Mutating a nanobody against a Paenibacillus DUF2642 protein

The starting design is a nanobody that the modelling cannot place reliably on its target, a DUF2642 domain-containing protein from Paenibacillus. All structures and binding outcomes here are computed, not measured.

Target sequence: MDNTTSSNTSKQMHYLNQVDLAKALQANNSADVELSIHDIIFAAIHQSKLIRFIVNKGRGVQQSIPGRILDFDPARSLIHVYHVDEKQVYILQLNEIDEFIV

Starting nanobody: QLQLVESGGGLVQAGGSLRLSCTASGRLYAEGWFRQGPGKEREFVALINGISGNTYYADSVKGRFTISRDNAKNTLYLQMNSLKSEDTAVYYCAAGDYDSISSPQPFYWGKGTRVTVSS

In silico complex, binder last:
């Protein structure tokens, strides 16, 4: 998608669906310079928000993970997602997530 | 193969304490405790990040349970205090494999240890 457009705020969360995720978390983003990727992820953790993650596995293959974010490792850009159907925890890299569906 | 083995479960009176242990055959990245009570779905209890040391707890156990790790023994602990009958469940440890770089990476799970809290 259009994630190659020059975005100067947070390239990992500014591709296609970041606005939809922020709105679903009821976060105030009337001034987008105030809403960081860390704020969005911590709000999702705090609210136990159910999110369907569409993860790019390479070679045109995707994996759908409906889950809740349990933890965020900002140094490695990883989230730990509890898959609500499988009752399994997945470790996901943020830059491999193509879509967030709420 | 990453293998996880829980121990320390048993029968305990309400208000009592119990410490669960989980030993692992490999280096862990993130690890946690989950539980499944009678007739219920498995639920999250606690998580600790093996690199940062950050901890996270389900609301139902905050202030009563403490997750910790002994790196020298490659062992994860769950200290459970002020136990209630609602804490009766099979407790599972689960973890990511530090030496795997795949994403998404599913957690590996132990077989569980039973905790029964009697009134």
């Amino acid at each position: 998608m259009d994630n190659t457009t020059s975005s100067n705020t947070s390239k990992q969360m500014h591709y296609l669906n970041q606005v939809d995720l922020a709105k679903a978390l009821q976060a105030n983003n009337s001034a987008d310079v105030e809403l960081s990727i860390h704020d969005i992820i911590f709000a999702a953790i705090h609210q136990s928000k159910l999110i369907r993650f569409i993860v790019n596995k390479g070679r045109g293959v995707q994996q759908s993970i409906p889950g809740r974010i349990l933890d965020f490792d900002p140094a490695r850009s990883l989230i730990h997602v509890y898959h609500v159907d499988e009752k399994q925890v997945y470790i996901l890299q943020l830059n491999e997530i193509d879509e967030f569906i709420v | 193969q990453l293998q996880l083995v829980e121990s320390g479960g048993g029968l305990v009176q309400a208000g009592g304490s119990l410490r669960l242990s989980c030993t692992a055959s490999g280096r862990l990245y993130a690890e946690g405790w989950f539980r499944q009570g009678p007739g219920k779905e498995r639920e999250f209890v606690a998580l600790i990040n093996g690199i940062s040391g950050n901890t996270y707890y389900a609301d139902s156990v905050k202030g009563r349970f403490t997750i910790s790790r002994d790196n020298a023994k490659n062992t994860l602990y769950l200290q459970m205090n002020s136990l209630k009958s609602e804490d009766t469940a099979v407790y599972y440890c689960a973890a990511g494999d530090y030496d795997s770089i795949s994403s998404p990476q599913p957690f590996y799970w132990g077989k569980g240890t039973r905790v029964t809290v009697s009134s």

Each round mutates the best design so far and is compared with it. Numbering runs sequentially along each chain and follows no antibody scheme.

1. F107A removes an aromatic ring near the end of the nanobody's CDR3, where no contacts can yet be assigned. The variant ranks lower and is dropped. It has no settled pose either, so there is no structural explanation to offer.

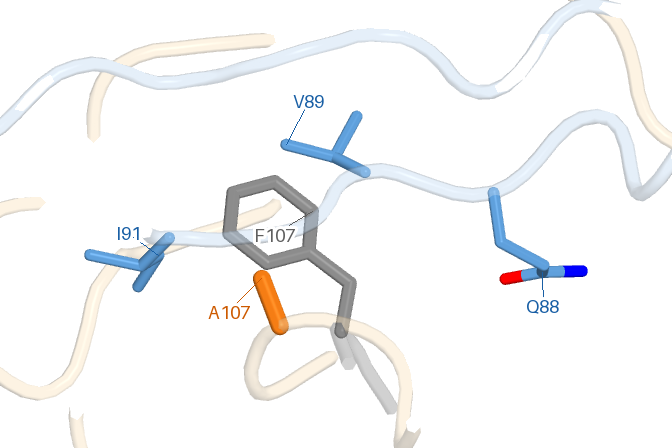
F107A near target Q88, V89 and I91, with the old side chain in gray, the new one in orange and target residues in blue. These views use one predicted model apiece and draw its polar contacts as dashes; a bond that most other predictions lack is treated as absent in the text.

2. P104S exchanges a rigid CDR3 proline, with no known partner, for a flexible serine. Predicted binding is about the same, and the proline stays. The nanobody's placement remains uncertain.

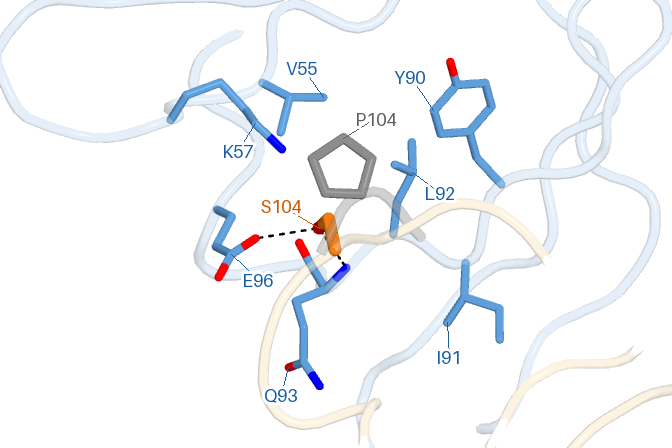
P104S with target residues including K57, Y90, I91 and L92.

3. A30M puts a long hydrophobic side chain into CDR1, replacing an alanine whose contacts are unknown. It underperforms in silico and is discarded. With the pose still unresolved, the cause is unclear.

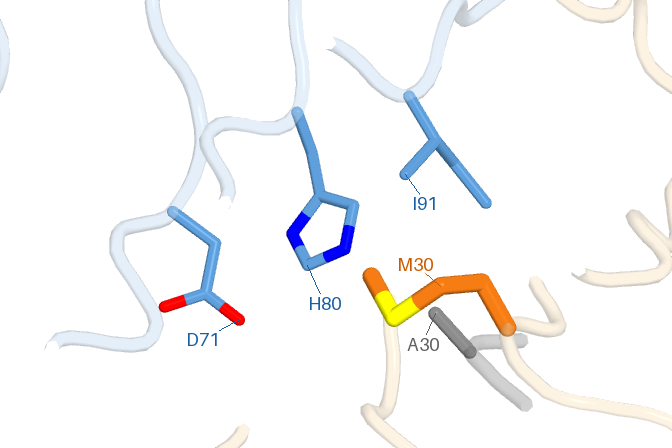
A30M beside target D71, H80 and I91.

4. A30T in CDR1 comes with G96E and F107A at the two ends of CDR3, none of which has a defined partner beforehand. This is a predicted gain, and all three are carried forward. The nanobody now docks convincingly against the target's strands. Its T30 rests on target H80, and its E96 hydrogen-bonds to H80 and lies against target I91, while its A107 has no lasting contact. The contacts around H80 may help fix the pose, but no single mutation can take the credit. Note that F107A, a loss by itself, is accepted in this combination.

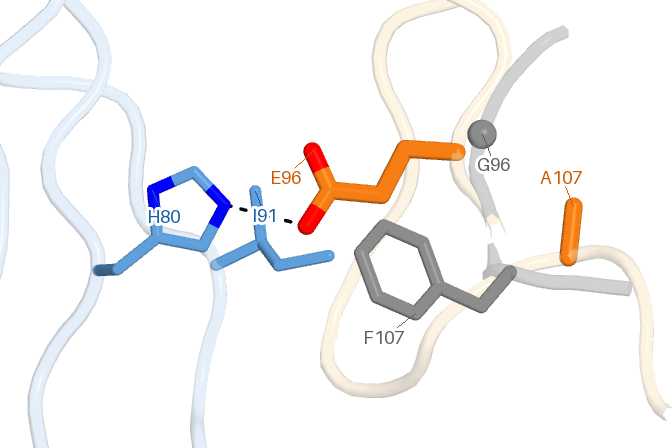
F107A and G96E in superposed designs, with target H80 and I91.

5. N49Y enlarges a CDR2 asparagine that sits against target D71 and hydrogen-bonds to it. Predicted binding is far weaker, so the asparagine stays. The variant has no dependable pose. A compact amide is a good donor to a carboxylate, and tyrosine probably cannot reproduce that geometry in the same space.

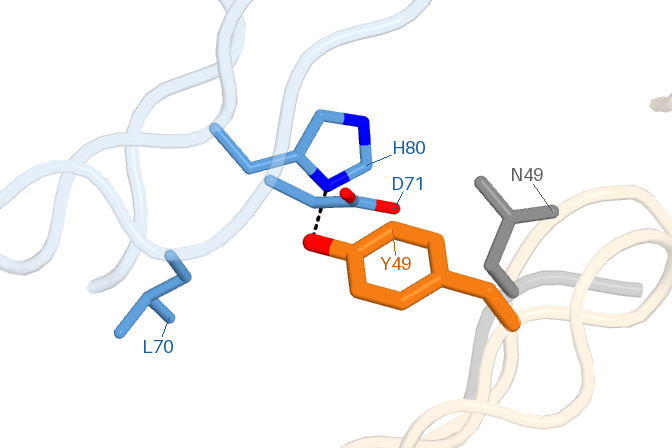
N49Y with target L70, D71 and H80.

6. Y56E, just after CDR2, is combined with D99G and S103G in CDR3. Nanobody Y56 lies against target L70 and D71 and hydrogen-bonds to the latter. Nanobody D99 has no regular partner, and S103 only grazes the target's I91 and E96. The set ranks far lower and is rejected. The docking becomes unreliable, perhaps because glutamate brings negative charge next to target D71, or because the glycines loosen CDR3.

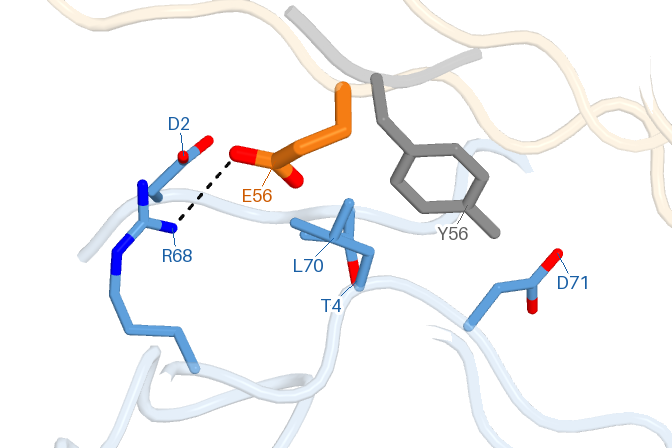
Y56E with target residues including R68, L70 and D71.

7. T30A undoes the CDR1 threonine that rests on target H80, while I101P and P104S move a proline within CDR3. Nanobody I101 brushes target R76 and Q93, and P104 leans on target Y90 and shares a backbone hydrogen bond with target I91. The result is a large predicted loss, and nothing is kept. No clear binding mode survives. Losing the threonine's contact or reshaping the loop could each be responsible.

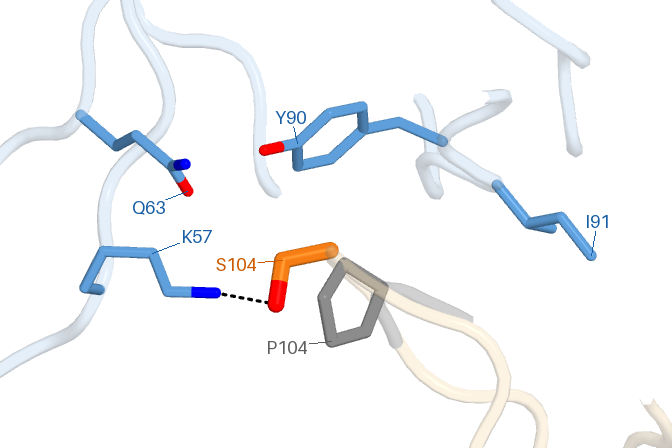
P104S near target K57, Q63, Y90 and I91.

8. N49H, Y56W and S102F all add bulk. The first two replace hydrogen-bond partners of target D71, and the third replaces a CDR3 serine that skims target I91. This variant underperforms badly in silico and is set aside. It cannot be placed with confidence. Crowding near D71 would fit round 5, although the three effects cannot be separated.

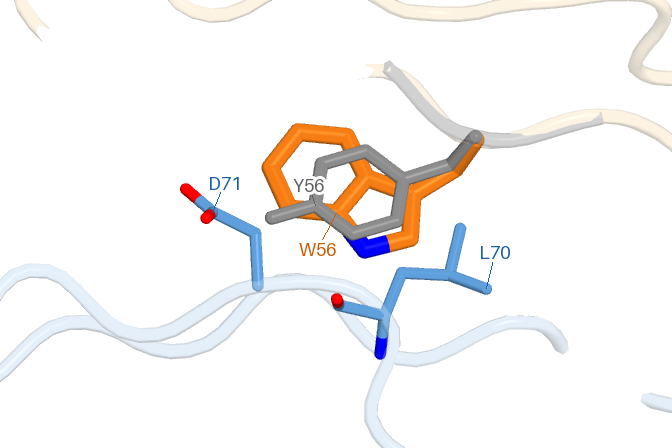
Y56W in superposed designs, with target L70 and D71.

9. Y56F removes only the hydroxyl from the tyrosine that covers target L70 and hydrogen-bonds to target D71. The ranking is essentially unchanged, and tyrosine is retained. Phenylalanine still lies against both residues without the hydrogen bond, and nanobody F34 loses contact with target V89. The ring's packing therefore seems to matter more than the hydroxyl.

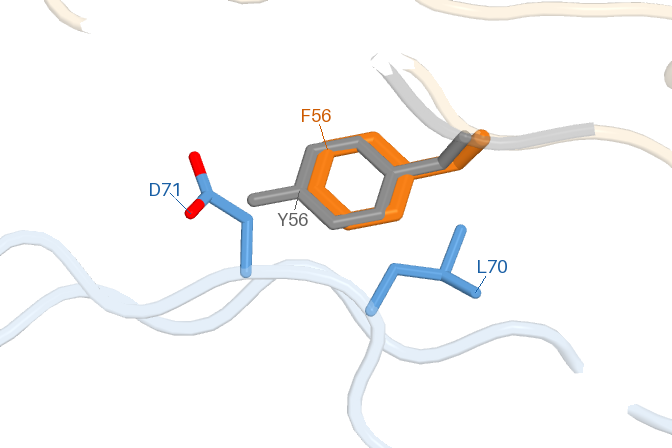
Y56F beside target L70 and D71.

10. Y56R replaces that same ring, E96R reverses the charge of the nanobody glutamate touching target H80 and I91, and Y98F alters a CDR3 residue whose backbone hydrogen-bonds to target R76. Predicted binding is much weaker, and the mutations are dropped. The pose is no longer defined. The arginines are the likelier culprits, since both replace side chains that contact the target, whereas phenylalanine could still make a backbone bond.

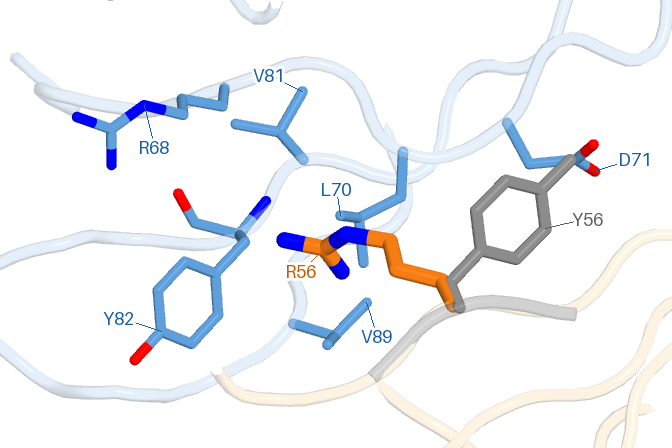
Y56R in superposed designs, with target residues including R68, L70 and D71.

11. I51S makes a CDR2 isoleucine small and polar at a position with no persistent target contact. It outperforms the best design so far in silico and takes its place. The serine has no stable partner at this stage either, though nanobody Y29 now lies against target R76. Direct contacts do not explain the gain; removing an exposed hydrophobic group may let the nearby loops settle.

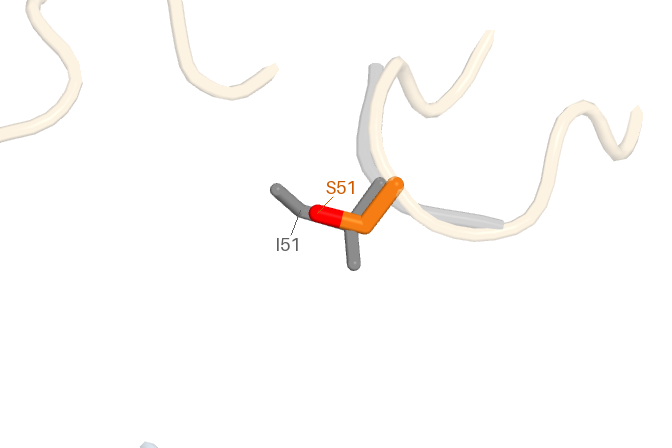
I51S, with no target residue close enough to be drawn.

12. Y29S and E31M in CDR1 accompany P104S. Nanobody Y29 hydrogen-bonds to target D73 and touches both it and R76. Nanobody E31 has no regular partner, and P104 contacts target Y90 and I91. The trio ranks higher and is kept. Nanobody S29 and M31 make no lasting contacts, and S104 retains just the backbone bond to I91. Nanobody E96 gains a salt bridge with target R76, while hydrogen bonds from nanobody T30, Y56 and Y98 to target H80, L70 and R76, respectively, disappear. The new charge pair may outweigh those losses, but which mutation brings it about is unknown.

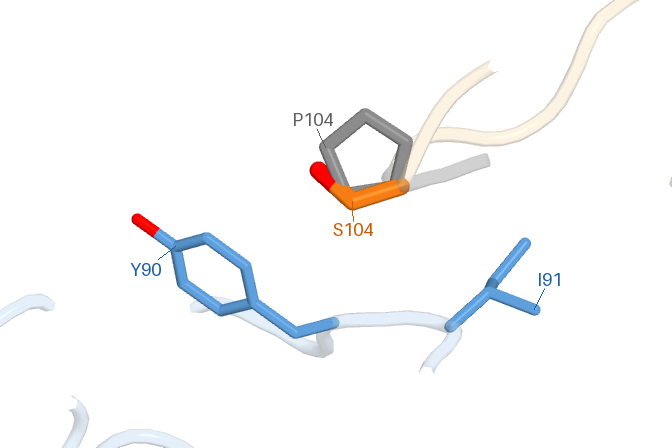
P104S beside target Y90 and I91.

13. S104M lengthens the CDR3 serine, whose contact is that backbone bond to target I91. Predicted binding is stronger, and methionine is carried forward. It preserves the bond and nestles among target K57, I65, Y90 and L92. As the only mutation, it earns the credit, probably because a flexible nonpolar chain covers a largely hydrophobic patch that serine cannot reach.

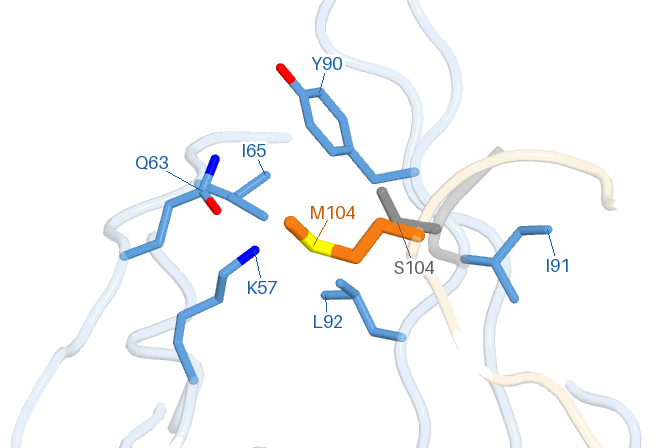
S104M with target K57, Q63, I65, Y90, I91 and L92.

14. L28T in CDR1 joins I101V and P106R in CDR3. Nanobody L28 has no sustained contact, I101 touches target L78 and I91 and makes a backbone hydrogen bond to target Q93, and P106 just grazes I91. Together they give a predicted gain and are adopted. The pose shifts: nanobody R106 lies along target Q88 and Y90, while T28 and V101 have no steady partners. Framework F34 now meets target L70, Y82 and V89, although nanobody T30, R42 and E43 lose contacts with target R76, Q88 and K87, respectively. Better packing across the strands is a plausible reason, with the credit going to the set.

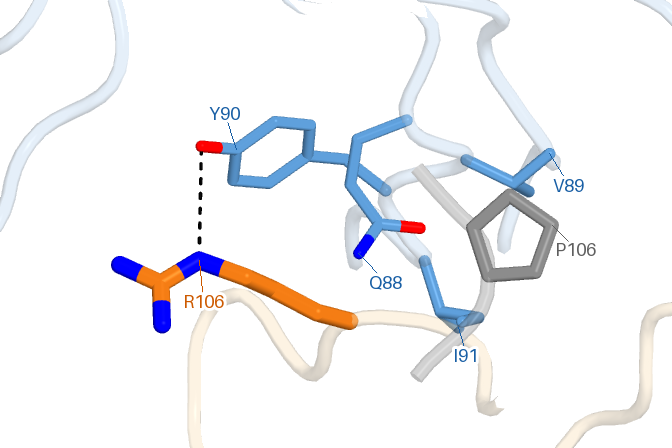
P106R in superposed designs, with target Q88, V89, Y90 and I91.

15. L47R, N49S and Y56N change CDR2 and its flanks. All three original residues contact target D71, with L47 also touching target L70 and Y56 touching target I45. The variant ranks far lower and is discarded. Its placement is uncertain. Arginine might look suited to a nearby aspartate, but giving up the leucine, ring and amide together probably dismantles a fitted surface.

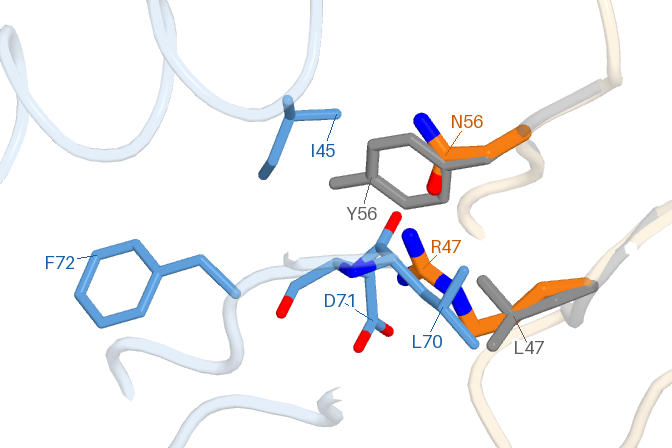
L47R and Y56N in superposed designs, with target I45, L70, D71 and F72.

16. N49D turns the amide that hydrogen-bonds to target D71 into a carboxylate of nearly the same shape. The predicted loss is large, so asparagine remains. The new aspartate still touches D71, putting like charges together, and a hydrogen bond that nanobody S51 has by now formed with target R76 is lost. Since size hardly changes, repulsion and the missing donor are the likely causes.

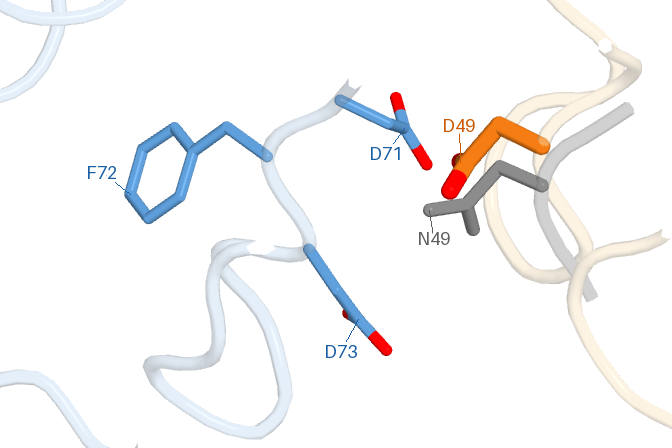
N49D next to target D71, F72 and D73.

17. S51N in CDR2 is combined with R106P and A107L in CDR3. Nanobody S51 hydrogen-bonds to target D73 and R76, and R106 lies along target Q88 and Y90. Nanobody A107 touches target V89 and hydrogen-bonds through its backbone to Q88 and V89. The combination underperforms by a wide margin in silico and is not kept. Nanobody N51 holds D73 but loses R76, P106 keeps the same packing partners, and L107 adds contact with target I91 but loses the Q88 bond. Nanobody M104 regains a backbone bond to I91 that had lapsed. The lost hydrogen bonds or a strained CDR3 may contribute, but such modest contact changes do not fully explain so large a drop.

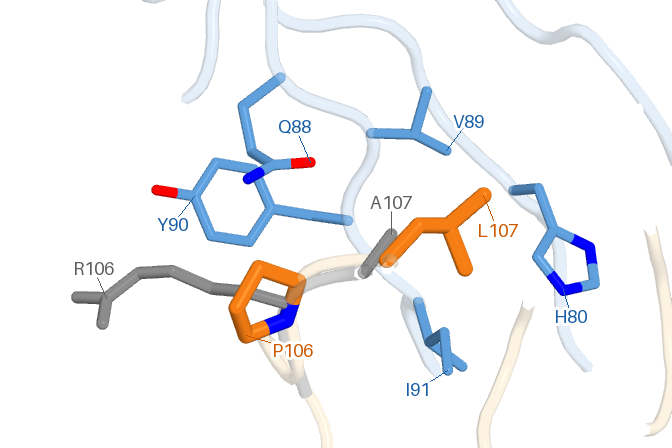
A107L and R106P with target H80, Q88, V89, Y90 and I91.

The best design overall is the one from round 14. It ranks far higher than the start, has a confidently predicted interface, and carries L28T, Y29S, A30T, E31M, I51S, G96E, I101V, P104M, P106R and F107A.

Final nanobody: QLQLVESGGGLVQAGGSLRLSCTASGRTSTMGWFRQGPGKEREFVALINGSSGNTYYADSVKGRFTISRDNAKNTLYLQMNSLKSEDTAVYYCAAEDYDSVSSMQRAYWGKGTRVTVSS

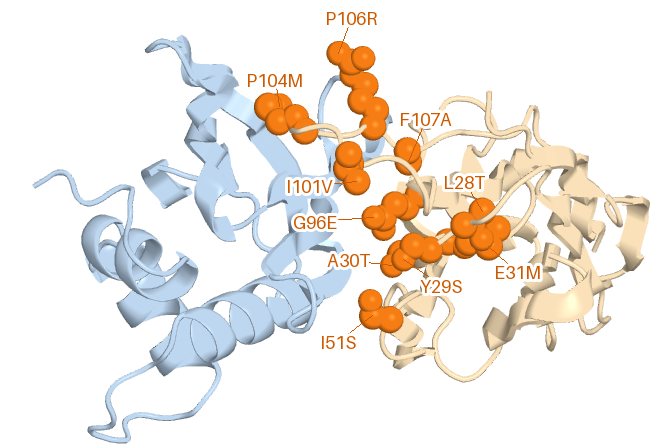
The whole final complex, with the target in pale blue, the nanobody in pale orange and side chains that differ from the start as orange spheres.

Against this target, the predictions favor a CDR3 that runs along the strand from target Q88 to L92, with nanobody Q105 and A107 pairing backbone to backbone with target I91 and V89. A long nonpolar side chain at nanobody position 104 is well supported, with methionine covering the patch around target V55, I65, Y90 and L92. Arginine at 106 and alanine at 107 suit this arrangement, though their support comes from combined mutations. Nanobody F34, F44, L47 and W109 extend the hydrophobic cover over target L70, Y82 and V89.

On the polar side, the predictions favor a compact, neutral donor facing target D71, namely asparagine at nanobody 49, with tyrosine or phenylalanine nearby at 56. They also favor a small polar serine at 51, near target D73 and R76. Threonine at nanobody 30 against target H80, and glutamate at nanobody 96 bridging H80 and R76, complete that surface, although neither is tested alone.

The clearest things to avoid in these models are negative charge or a bulky ring at nanobody 49. Combinations that put a charged, small polar or oversized residue at 56, reverse the charge at 96, or introduce proline at 101 or 106 also bring large predicted losses, though the individual blame is less certain.